Minibinder design against a Sulfurovum methyltransferase

The target is a methyltransferase from an unclassified Sulfurovum.

Target sequence: MKKVLTQQNLDDILSIIRHQPAIRFMHFSDSDIGLCKKLKEVTIAHDYEYKLHILEDLLYESLSQNFEEKNISVQWTNLKSDRYTTSARFYDYLFVSTKIEDEMMEEFIKNVYRIIKSGGNIIMILKKEVSYLKLWQILEDNFFVAINSIELSDDYNLLIAKKMHGWGG

Starting binder sequence: MRRRRRRREREEKEAAERRIRRLVSSGEENGDGSIRDFLRIYQEVTEIMAEMLERFSPEDRKELFEAFADYMQRLQARIKKARRRR

In silico complex, binder last:
Amino acid sequence: MKKVLTQQNLDDILSIIRHQPAIRFMHFSDSDIGLCKKLKEVTIAHDYEYKLHILEDLLYESLSQNFEEKNISVQWTNLKSDRYTTSARFYDYLFVSTKIEDEMMEEFIKNVYRIIKSGGNIIMILKKEVSYLKLWQILEDNFFVAINSIELSDDYNLLIAKKMHGWGG
Amino acid sequence: MRRRRRRREREEKEAAERRIRRLVSSGEENGDGSIRDFLRIYQEVTEIMAEMLERFSPEDRKELFEAFADYMQRLQARIKKARRRR
């Protein structure tokens, strides 16, 4: 049984957001309904945009009926077969609160780098038993910078990185 | 003349590292030692770094981000100690 992120954990995660007009979120989730709801609340409060990719069918079933509205869309997504990268340099913050399979990780990071805006962030909520040294290297190899982690709770670490304009040269 | 250019580049990198260190230290002094403070400092400093980094080679950029990560790891260690005492 996965531990639930507390309200304080959610407030802490969302404090990474530097509020400004027209922010766009993308989020990959399999079980974290609290973060999903909190991002929806922020989106409505600020008239932002939020694209939610749900990787697990029970969470999708629980949200699909009443979760969507203006600027908020929800998709049941299979990372192996579905397209999630159709808009280059589009998202300001990309949250990952699901485990991505090791064999998929490098392709996933490469794909999401393309769709994050310059100055934007990837934010990964990782269980502490996950070894992220390899993930750190994958982020570096795919041009993310300012890679840092912090303990979020007894059960989770936060791994964050940034896309900066002009990197790669 | 090549010595002068390489000396200037080294001095600019060292100045950037000192500025990053000061920004992290200043943010910590004005905060309450929380995860929220860590994330605020992260964003404030990396926004400033983005403005500076166009002037540096890819290798120098990598070194600056490594120094930044080092400073931020020290900050999170202090946050973790503070949380254990609460």

All structures and binding effects here are computed predictions, not measurements.

1. Q43L+P58D+F68M changes three binder residues. Gln43, on helix 2, hydrogen-bonds to the target's Asn121, Lys162 and Ile16 backbone; on helix 3, Pro58 grazes target Trp167 and Phe68 rests on target Ala146. The predicted verdict is a large loss. Leu43 touches only Ile16, Asp58 grazes target Gly166, and Met68 stays on Ala146. Losing Gln43's hydrogen bonds may contribute, though its share is not isolated.

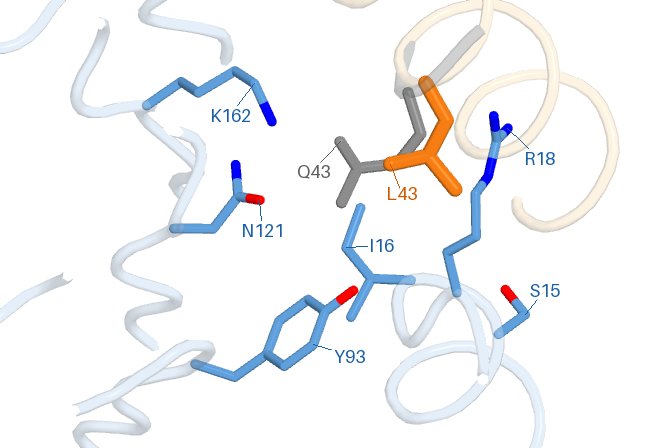
Q43L near target Ile16, Arg18, Asn121 and Lys162, with the old side chain gray, the new one orange and target residues blue. Each close-up shows one of several predicted models, with close polar atoms joined by dashes; the text follows the consensus of the predictions, so the two can differ.

2. M72Y replaces a helix 3 methionine lying against target Asn148. It leaves a weaker predicted binder than the parent sequence. Tyr72 hydrogen-bonds to the backbone of target Ser149 and Ile150, but binder Gln76 comes off Ile150, so the ring may be displacing useful contacts.

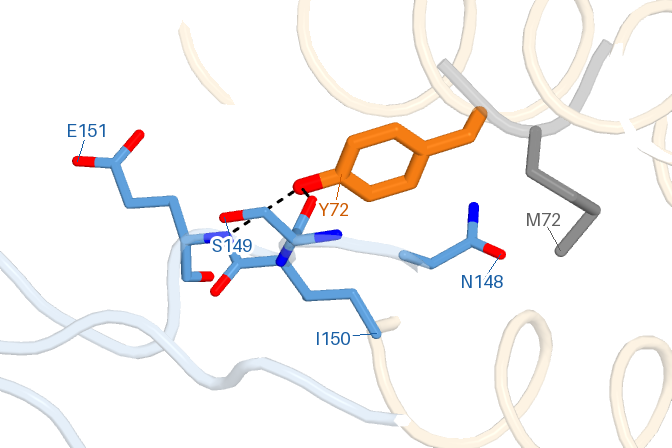
M72Y beside target Asn148, Ser149 and Ile150.

3. E47Q neutralizes the helix 2 glutamate that forms a salt bridge with target Arg18. In this variant, the modeled interaction is weakened. Gln47 finds no lasting partner, suggesting that the negative charge matters.

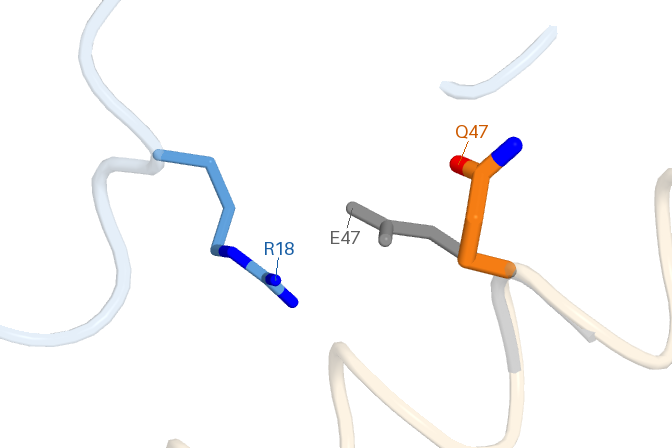
E47Q beside target Arg18.

4. M49A+F65M+I79L alters binder Phe65, which covers target Val145, Ala146 and Met164, along with Met49 and Ile79, which graze target Met164 and Ile150 respectively. With these mutations, the binder is predicted to grip worse. Ala49 settles against Met164, Met65 loses it, and Leu79 remains peripheral. Flexible methionine may cover this nonpolar patch less well than a ring.

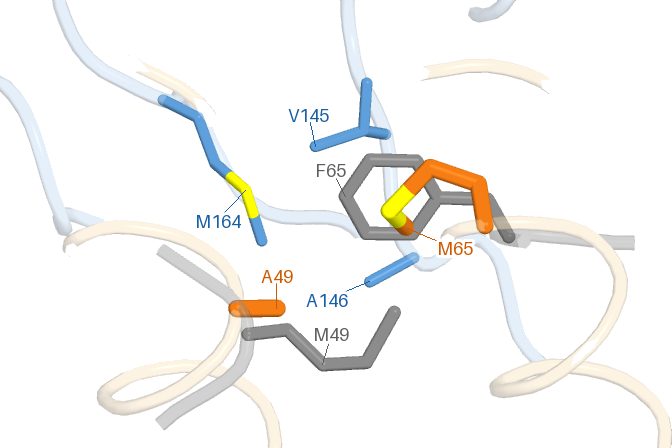
F65M and M49A near target Val145, Ala146 and Met164.

5. I35Y+Q43Y+F65M changes binder Ile35, which sits against target Asp12, Ile150 and Leu152, together with the binder's hydrogen-bonding Gln43 and nonpolar Phe65. The computed verdict is a large loss. The binder cannot be placed reliably on the target, so no contacts explain the result; the tyrosines may simply be too bulky.

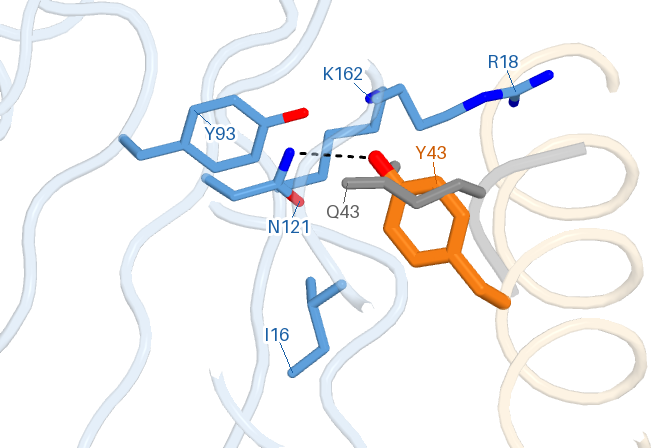
Q43Y near target Ile16, Arg18, Asn121 and Lys162.

6. K62L replaces a helix 3 lysine that has no consistent target contact. It leaves the binder weaker in prediction. Leu62 also stays clear of the target, and small shifts elsewhere do not clearly explain the loss.

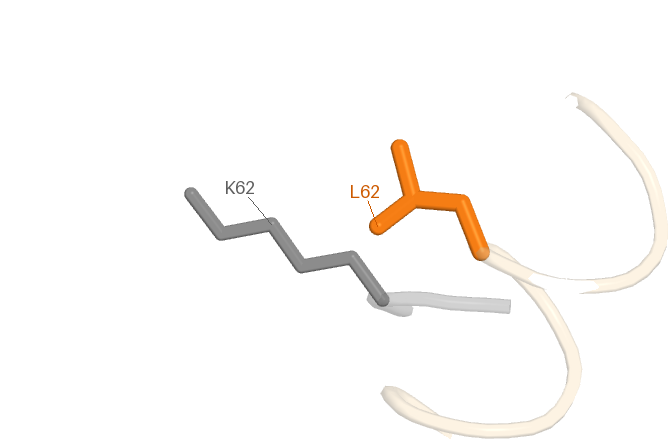
K62L, with no target residue near enough to draw.

7. E47R+F65R+Q76K puts positive charges in place of binder Glu47, paired with target Arg18; Phe65, on the nonpolar patch; and Gln76, bonded to the target's Ser149 backbone. In this variant, the predicted interaction is weakened. Arg47 sits close to Arg18, Arg65 moves to target Trp167, and Lys76 keeps the backbone bond while adding one to target Asn148. Charge repulsion and the vacated patch are both plausible causes.

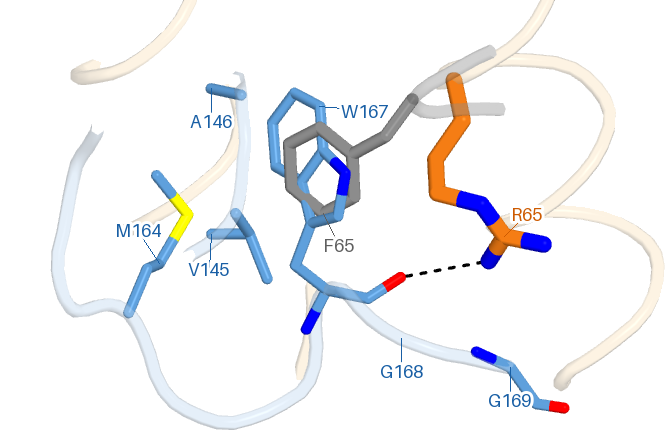
F65R near target Val145, Ala146, Met164 and Trp167.

8. L39F+Y42F+E47R falls on helix 2, where Leu39 touches target Ile16, Tyr42 hydrogen-bonds to the target's Ala146 backbone, and Glu47 pairs with target Arg18. With these mutations, the binder is expected to grip worse. Phe39 reaches more of the target, but Phe42 lacks the bonding hydroxyl and Arg47 has no stable partner. The added packing probably does not repay the lost polar contacts.

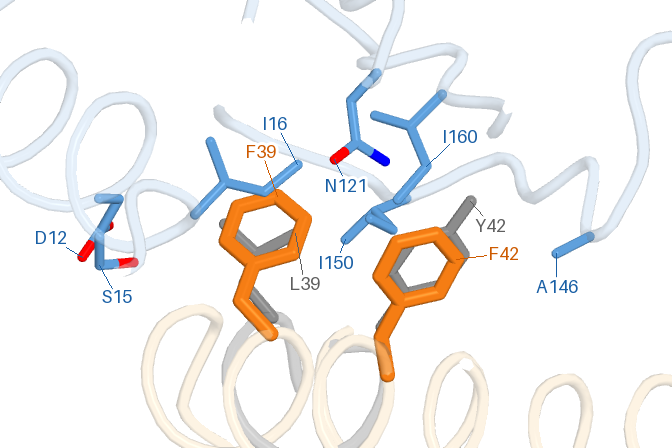
Y42F and L39F near target Ser15, Ile16, Ala146 and Ile160.

9. Q43R+E47I+P58F replaces binder Gln43 and Glu47, both in contact with target Arg18, and Pro58, at the edge of target Trp167. The predicted verdict is a large loss. Arg43 trades the glutamine's hydrogen bonds for one to the target's Ser15 backbone, Ile47 leans on Arg18, and Phe58 holds no contact. The site likely misses both a compact amide and an acid.

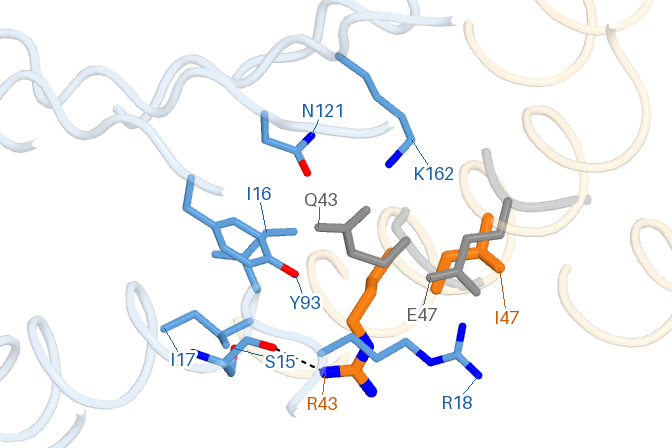
Q43R and E47I near target Ser15, Ile16, Arg18 and Lys162.

10. F68M, now alone, removes the binder ring resting on target Ala146. It leaves a weaker predicted binder. Met68 makes no lasting contact here, and the rigid ring may fill the space better. This mutation could account for part of the loss in trial 1.

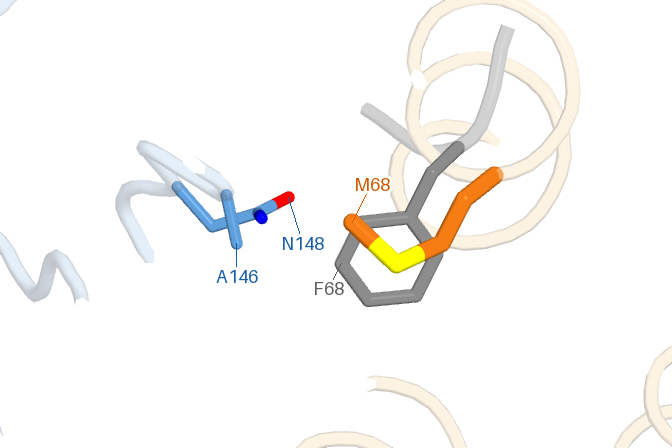
F68M beside target Ala146 and Asn148.

11. A50R enlarges a helix 2 alanine that touches target Met164. In this variant, the computed interaction is weakened. Arg50 keeps Met164 and also reaches target Gly119, so the contacts offer no clear explanation.

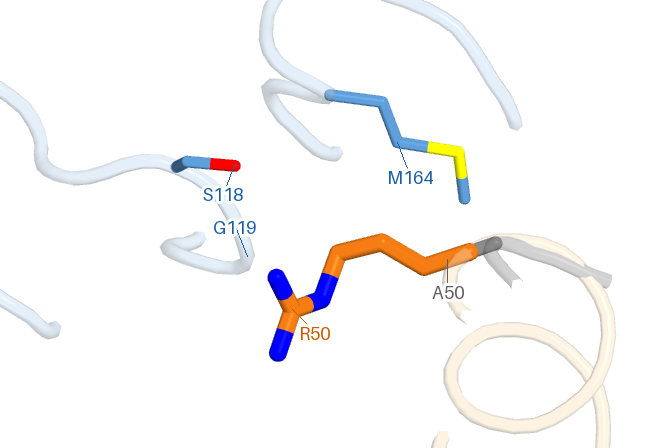
A50R near target Ser118, Gly119 and Met164.

12. R83N replaces the helix 3 arginine that forms a salt bridge with target Glu151. With it, the binder is predicted to grip worse. Short, neutral Asn83 does not engage the target, making the lost charge pair the likely cause.

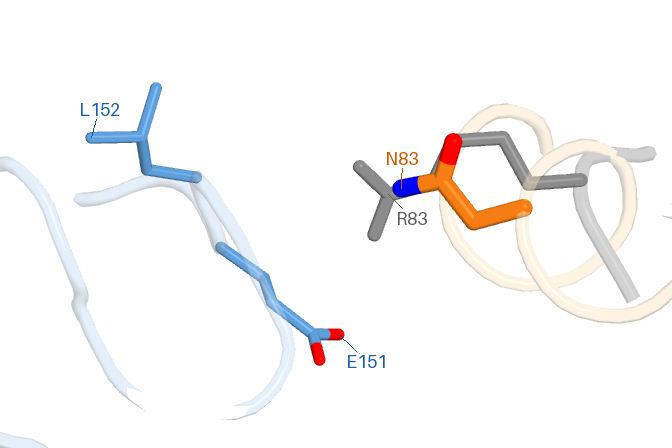
R83N beside target Glu151 and Leu152.

13. E47D shortens the binder acid paired with target Arg18. The predicted verdict is a gain, and this variant becomes the parent sequence. Asp47 forms its salt bridge with target Lys162 instead. Unlike glutamine, arginine or isoleucine, it keeps a negative charge near both basic residues, and its shorter chain may cost less to immobilize.

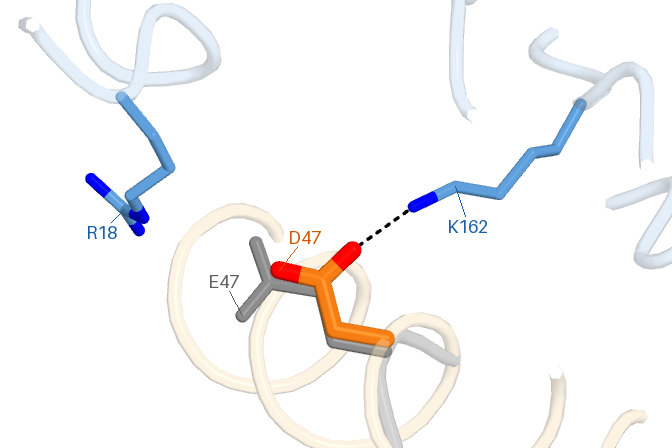
E47D near target Arg18 and Lys162.

14. A69L enlarges a helix 3 alanine that grazes target Ile147 and Asn148. It leaves a much weaker predicted binder than the Asp47 parent sequence. Leu69 gains no real contact, while binder Gln76 and Lys80 lose their hydrogen bond and salt bridge to target Glu151. The extra bulk may nudge the helix out of position.

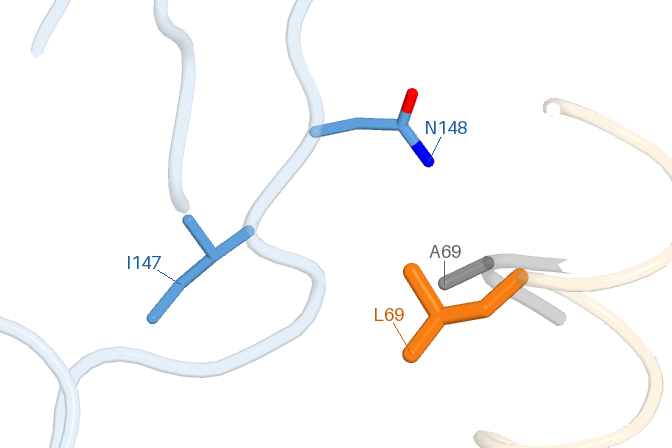
A69L beside target Ile147 and Asn148.

15. I35V+F38I+Q43N shrinks binder Ile35 and Phe38, both on target Ile150, and Gln43, bonded to target Ile16, Asn121 and Lys162. In this variant, the predicted interaction is strengthened, and all three mutations are kept. Val35 holds target Asp12 and Leu152 but releases Ile150, which Ile38 still touches. Of the glutamine's hydrogen bonds, Asn43 retains only the one to the Ile16 backbone. Binder Tyr42 now reaches Ile16, and binder Asp47 switches from Lys162 to target Arg18. Smaller side chains may seat helix 2 better, though no single mutation can be credited.

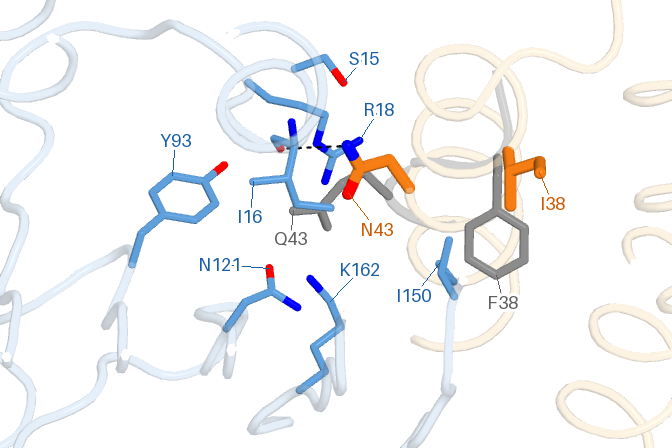
Q43N and F38I near target Ile16, Arg18, Ile150 and Lys162.

The best design overall carries I35V+F38I+Q43N+E47D: MRRRRRRREREEKEAAERRIRRLVSSGEENGDGSVRDILRIYNEVTDIMAEMLERFSPEDRKELFEAFADYMQRLQARIKKARRRR

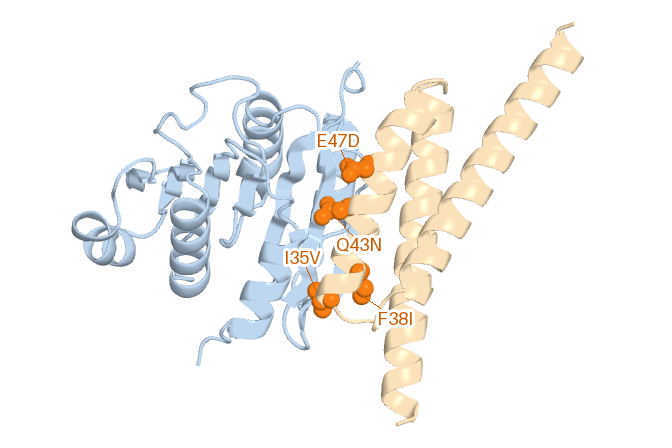
The final complex, with the target pale blue, the binder pale orange and side chains that differ from the start as orange spheres.

The predictions favor a binder that engages this target through helices 2 and 3. On helix 2, they favor modest aliphatic residues at 35, 38 and 39 against target Leu152, Ile150 and Ile16, and a tyrosine at 42 bonded to the target's Ala146 backbone. Position 43 appears to need an amide that reaches the target's Ile16 backbone. Single mutations support an acid at 47, preferably aspartate, near target Arg18 and Lys162.

On helix 3, the predictions favor phenylalanines at 65 and 68 near target Ala146, glutamine at 76 along the target's Ser149 to Glu151 strand, and basic residues at 80 and 83 near Glu151, although binder Phe68 and Arg83 are not among the final model's steady contacts. They disfavor removing the charge at 47, leucine at 62 or especially 69, arginine at 50 and tyrosine at 72. Every combination with leucine, tyrosine or arginine at 43 fares much worse, and added contacts alone are a poor guide to predicted affinity.